Q: The target is antibiotic biosynthesis monooxygenase from Cupriavidus sp. SK-4.

Target sequence: MGVNAMPGSGTVIMTTDLRIKENEEQAAIGILDALAASSRAEQGCVSYCYYRAKGDKATYFLLEKWEDKAAFARHRESAHLRSGLDALAALWELPPAFKAWIEA

Starting minibinder: MKKSKKKKLTKKERKRERRMIKGFLEQYEERYRELKKAIESGEDVEETFEDVLLVFAGIIQSLRAFLAAQ

Predicted complex (target, then binder):
Amino acid sequence: MGVNAMPGSGTVIMTTDLRIKENEEQAAIGILDALAASSRAEQGCVSYCYYRAKGDKATYFLLEKWEDKAAFARHRESAHLRSGLDALAALWELPPAFKAWIEA
Amino acid sequence: MKKSKKKKLTKKERKRERRMIKGFLEQYEERYRELKKAIESGEDVEETFEDVLLVFAGIIQSLRAFLAAQ
Repeated sequence: MGVNAMPGSGTVIMTTDLRIKENEEQAAIGILDALAASSRAEQGCVSYCYYRAKGDKATYFLLEKWEDKAAFARHRESAHLRSGLDALAALWELPPAFKAWIEA
Repeated sequence: MKKSKKKKLTKKERKRERRMIKGFLEQYEERYRELKKAIESGEDVEETFEDVLLVFAGIIQSLRAFLAAQ
């Protein structure tokens, strides 16, 4: 019985484009660091990373992978995500953009 | 306008942006409800419908947070 023998078949892959208000970058990094650390500790988190665009200190890219939909759903309901979103949302210049992916 | 920096929005422009974002939020909420109903009523719901539902939930949660913070 090869449950999830093909990791890509049940894996949730999400990206988020973030744009942070001018001069709020260090605050946003602090919140993102804490959110990433808490998220990586969740059962079912495969990876949780974020990056800053070269030459643009206001633009960030979040990449997260979860073992399955249940793990992702639990993440979306977690207290640390809710707290992180509330704090981070005050620093967003634009609404974030989400995209779901599958392995090619 | 001669400077290329991100110009701070006027009060009127900010109000227009909020209205537009509220419109997006309402669209996503409606699509979420429709999709959830389809999943609950069908036995042969495609796997991708549940993935889309999760994406919409994330978008809705974030747009609500953005509107509350702005």

All structures and binding effects here are computed rather than measured, and would need experimental confirmation.

The first mutant is K6W, in the binder's first helix. K6 has no reliable contacts, since the starting design has no well-defined position on the target. Should K6W be avoided?

A: Yes, predicted binding drops. Tryptophan offers a large aromatic surface in place of a positive charge, but the binder's placement stays uncertain, so contacts cannot explain the loss.

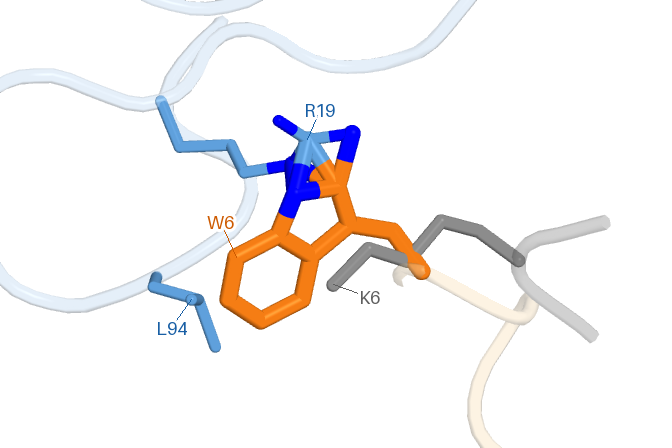
K6W near target R19 and L94, with the old side chain in gray, the new one in orange and target residues in blue. In every panel, a dashed line is a polar contact in that particular model; the text follows the consensus of the predictions, so the two can differ.

Q: Binder S62, in the second helix, also has no known partner. Give me a call on S62A: keep, cut, or indifferent?

A: Cut; modelled binding worsens. Alanine removes a hydroxyl and generally favors helices, yet no dependable binding position emerges.

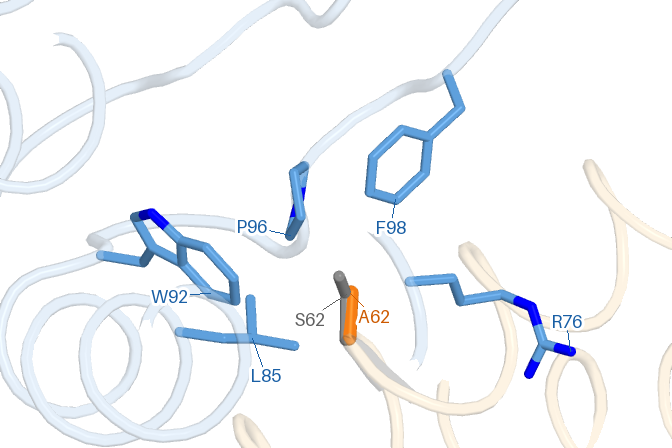
S62A with target R76, L85, W92, P96 and F98.

Q: Binder K5 lies in the lysine-rich start of the first helix, with no established contact. Real talk, is K5L bad news for binding?

A: Yes, binding is expected to suffer. Leucine could help if it were buried against a nonpolar patch, but no such fit can be identified.

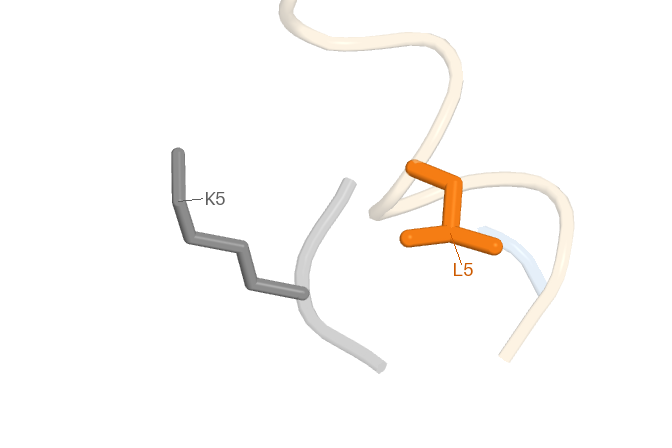
K5L, with the old binder overlaid on the new pose and no target residue close enough to draw.

Q: Binder Q61, in the second helix, cannot be tied to any target residue. Would Q61M be a stronger or a weaker candidate?

A: Weaker, the prediction suggests. Methionine keeps roughly glutamine's length while giving up its hydrogen-bonding amide. With the docking unresolved, it is unclear whether that is the cause.

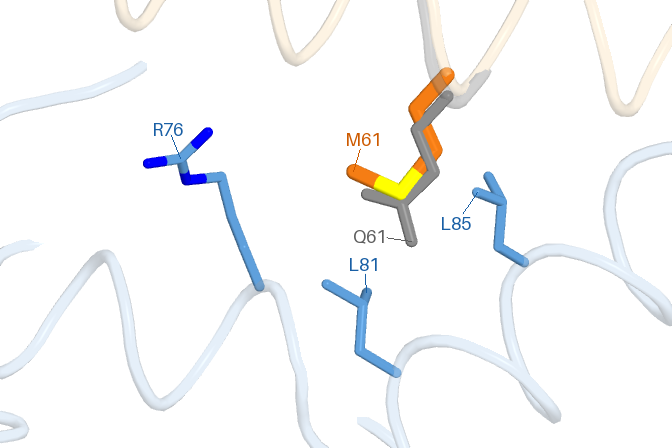
Q61M with target R76, L81 and L85.

Q: Back at binder S62, still without an assigned partner, assess whether S62D is likely to gain or lose affinity.

A: It is predicted to lose affinity, again with no trustworthy placement. Both a nonpolar and an acidic replacement fare worse, which may mean that a small, neutral, polar side chain suits this position.

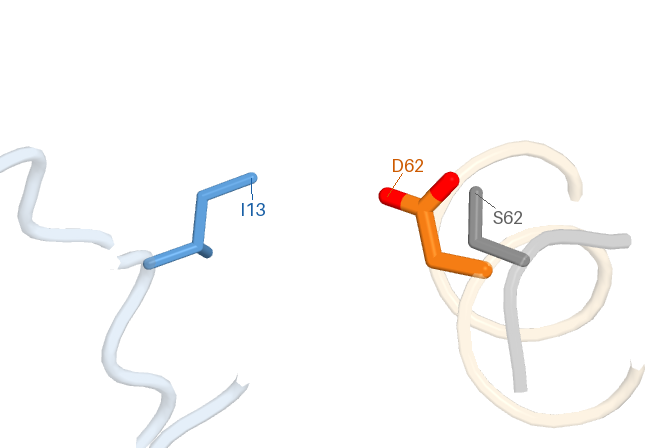
S62D with target I13, the old binder overlaid on the new pose.

Q: Binder F66 sits late in the second helix, its contacts undetermined. Should F66H be avoided?

A: Yes, computed binding falls. Histidine keeps an aromatic ring but is smaller and more polar. The complex remains too uncertain to say why that matters.

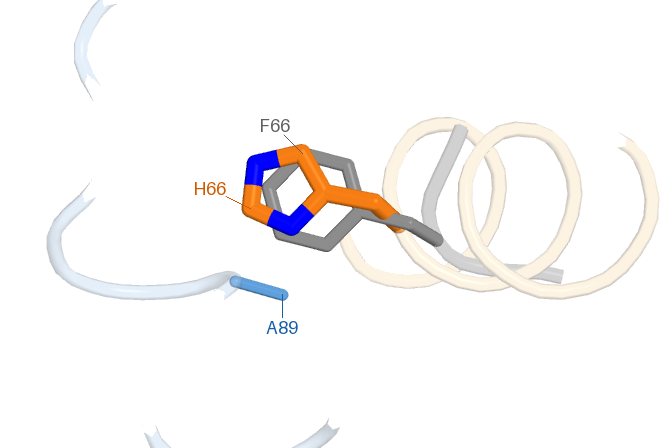
F66H with target A89, the old binder overlaid on the new pose.

Q: Binder L54, in the second helix, has no dependable contacts. What is the call on L54Q: keep, cut, or indifferent?

A: Cut; predicted binding worsens. Glutamine gains no clear partner. Putting an amide in place of a hydrophobic side chain might sacrifice packing, though that is only an inference.

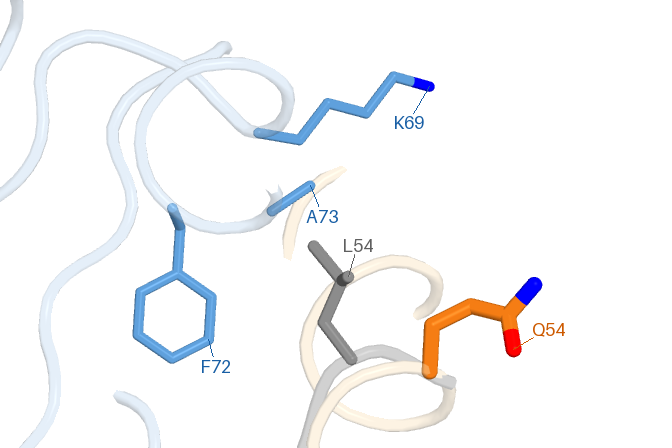
L54Q with target K69, F72 and A73.

Q: Binder A69 is at the end of the second helix, with no identifiable partner. Is A69S bad news for binding?

A: Yes, modelled binding suffers and the binder stays unsettled. Serine adds a hydroxyl and is a poorer helix former, so it may loosen the helix end.

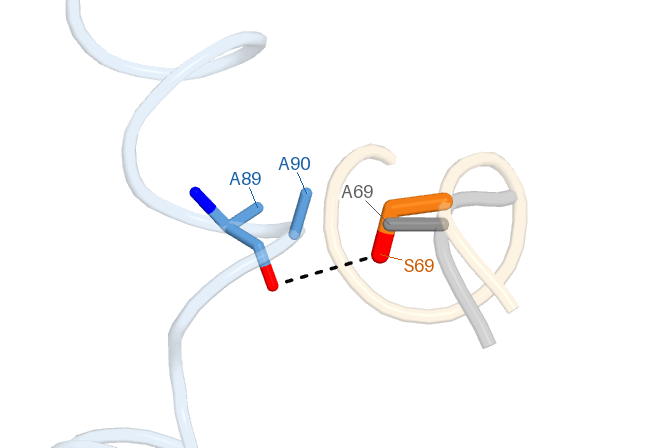
A69S with target A89 and A90.

Q: Binder I59, midway along the second helix, has no defined target contact. Would I59R be a stronger or a weaker candidate?

A: Weaker, by the prediction, and no firm contacts appear. A long, charged side chain could disturb hydrophobic packing, either within the binder or against the target.

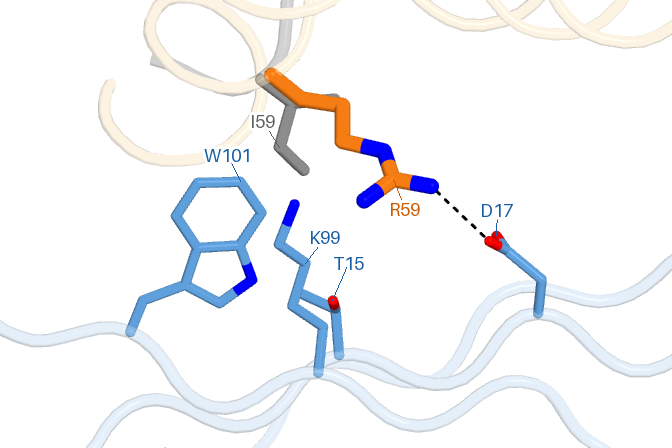
I59R with target T15, D17, K99 and W101, the old binder overlaid on the new pose.

Q: Returning to binder A69, whose partners remain unknown, is A69D likely to gain or lose affinity?

A: A loss is expected, with the docking still in doubt. Like serine, aspartate supports a helix less well than alanine, and its negative charge is unfavorable at a helix's C-terminal end.

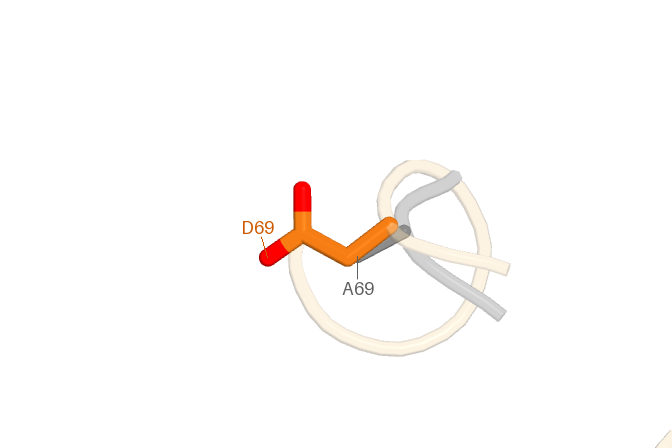
A69D, with the old binder overlaid on the new pose and no target residue within drawing range.

Q: Binder L54 still has no contacts to rely on. Should L54F be avoided?

A: Yes, predicted binding drops without a clear placement emerging. Since both polar glutamine and bulky phenylalanine lose ground, leucine's size and shape may matter alongside its hydrophobicity.

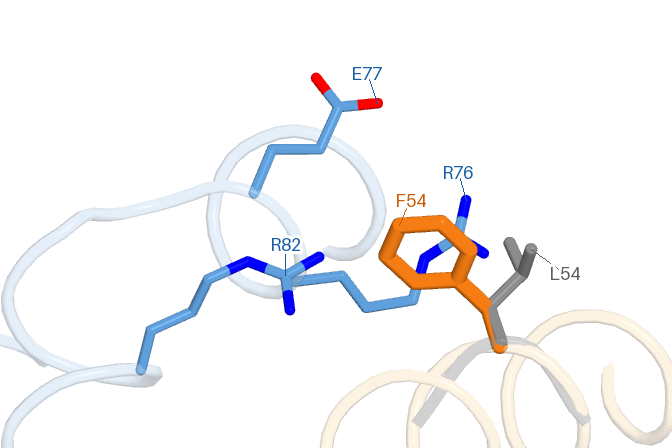
L54F with target R76, E77 and R82, the old binder overlaid on the new pose.

Q: Binder E47, early in the second helix, has no established partner. Keep, cut, or indifferent on E47L?

A: Cut; computed binding worsens. Leucine replaces a negative charge with a greasy surface but finds no convincing contact, so the cause stays open.

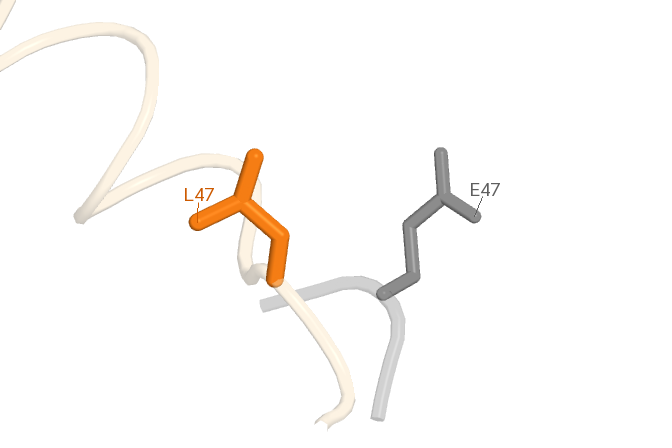
E47L, with the old binder overlaid on the new pose and no nearby target residue to draw.

Q: Binder A69 remains without a known contact. Real talk, is A69P bad news?

A: Yes, binding is predicted to suffer, and the placement stays unreliable. Proline lacks the backbone hydrogen that a helix needs. Serine, aspartate and proline all fit the idea that this end benefits from staying helical. The starting design is still the running best.

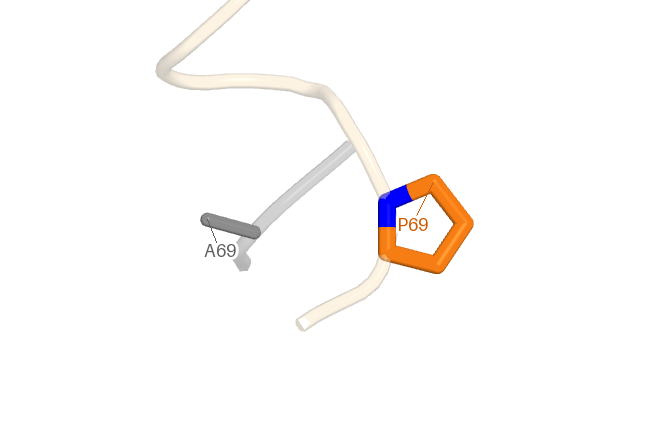
A69P, with the old binder overlaid on the new pose and no target residue near enough to show.

Q: Binder A57, in the middle of the second helix, has no assignable contact. Would A57G be a stronger or a weaker candidate?

A: Much stronger, the prediction indicates. The binder now takes a well-defined position, with G57 just grazing target R76. So light a contact cannot account for the gain by itself. Glycine usually destabilizes a helix, but removing alanine's methyl group may let this one lie closer to the target, allowing neighboring side chains to engage. A57G is carried forward as the running best.

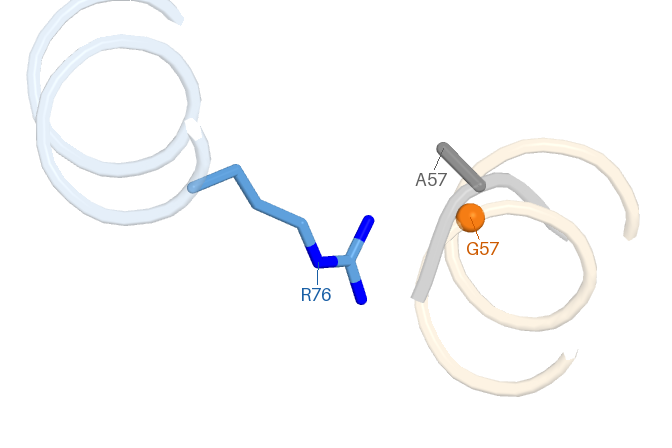
A57G with target R76.

Q: In the running best, binder E34 sits in the first helix and makes no consistent contact with the target. Assess whether adding E34K is likely to gain or lose affinity.

A: It is predicted to gain affinity. K34 makes no lasting target contact either, but the interface shifts elsewhere. Binder R31 gains a hydrogen bond to the backbone of target F98, and binder L54 now packs against target A100, while binder D51 loses its contact there.

The effect is probably indirect. E34 is about one helical turn from R31, so reversing its charge might free that arginine to reach the target. A57G+E34K becomes the running best.

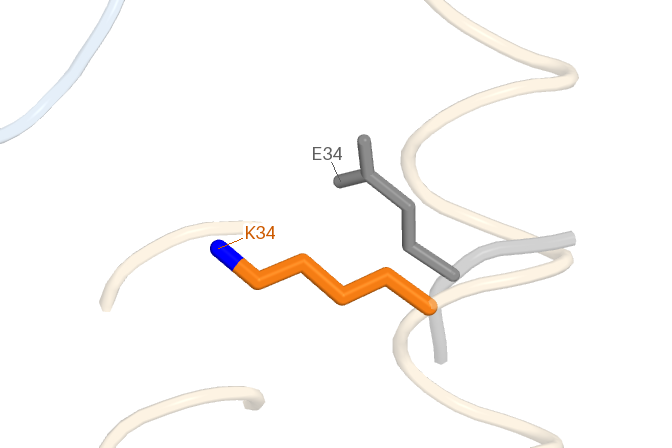
E34K, with no target residue close enough to draw.

Q: Binder R16, in the first helix, rests against target K21 despite their shared positive charge, and hydrogen-bonds to the backbone of target A89 and W92. Should R16E be avoided?

A: Not necessarily; it is predicted to be about neutral. E16 forms a salt bridge with target K21, and binder R19 gains a hydrogen bond to the backbone of target E93. However, arginine's packing and both its backbone hydrogen bonds disappear. The better charge match plausibly just offsets those losses. The running best keeps R16.

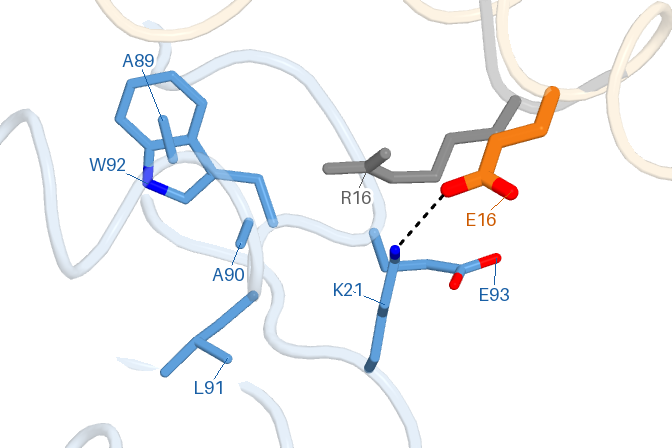
R16E with target K21, A89, A90, L91, W92 and E93.

Q: Which design is best overall?

A: A57G+E34K, which has a confidently modelled interface and is predicted to bind far better than the starting design.

Final sequence: MKKSKKKKLTKKERKRERRMIKGFLEQYEERYRKLKKAIESGEDVEETFEDVLLVFGGIIQSLRAFLAAQ

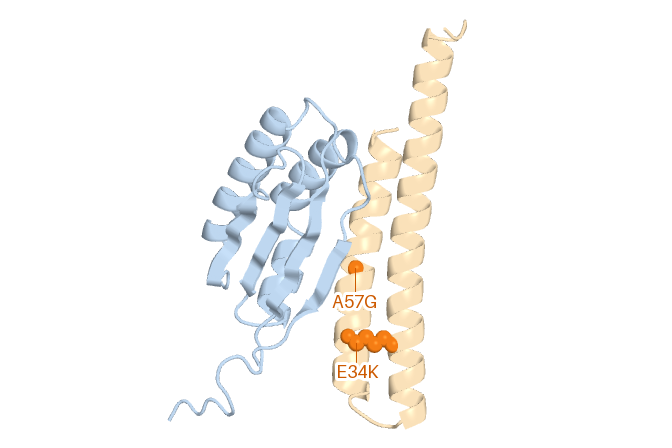
The final complex, with the target in pale blue, the binder in pale orange and the substituted positions as orange spheres.

Q: What does this target want from a binder?

A: The predictions favor two helices that combine hydrophobic packing with hydrogen bonds to the target's backbone.

On the binder's first helix, nonpolar M20 and F24 cover the target loop, M20 meeting W92, L94 and P95, and F24 meeting P95 and P96. Long hydrogen-bond donors flank them: R16 reaches the backbone of target A89 and W92, Q27 that of P96 and F98, and R31 that of F98. Binder R19 forms a salt bridge with target E93. Position 16 tolerates glutamate, and lysine is favored over glutamate at 34, outside the contact surface.

On the second helix, the clearest preference is glycine at 57, beside target R76. Aliphatic side chains supply the packing: binder L54 meets target V12, M14, F72 and A100, while V55 and I59 meet F98. Binder Q61 hydrogen-bonds to target R76, and E50 pairs with target K69. Small residues complete the surface, with binder S62 against target W92, P96 and F98, A65 against L85, and A69 against A89 and A90.

The predictions argue most strongly against even a methyl group at binder position 57. They also disfavor glutamine or phenylalanine at 54, arginine at 59, methionine at 61, alanine or aspartate at 62, and helix-weakening residues at 69. Those warnings agree with the final interface but are less certain, because they come from mutants whose position on the target is unresolved.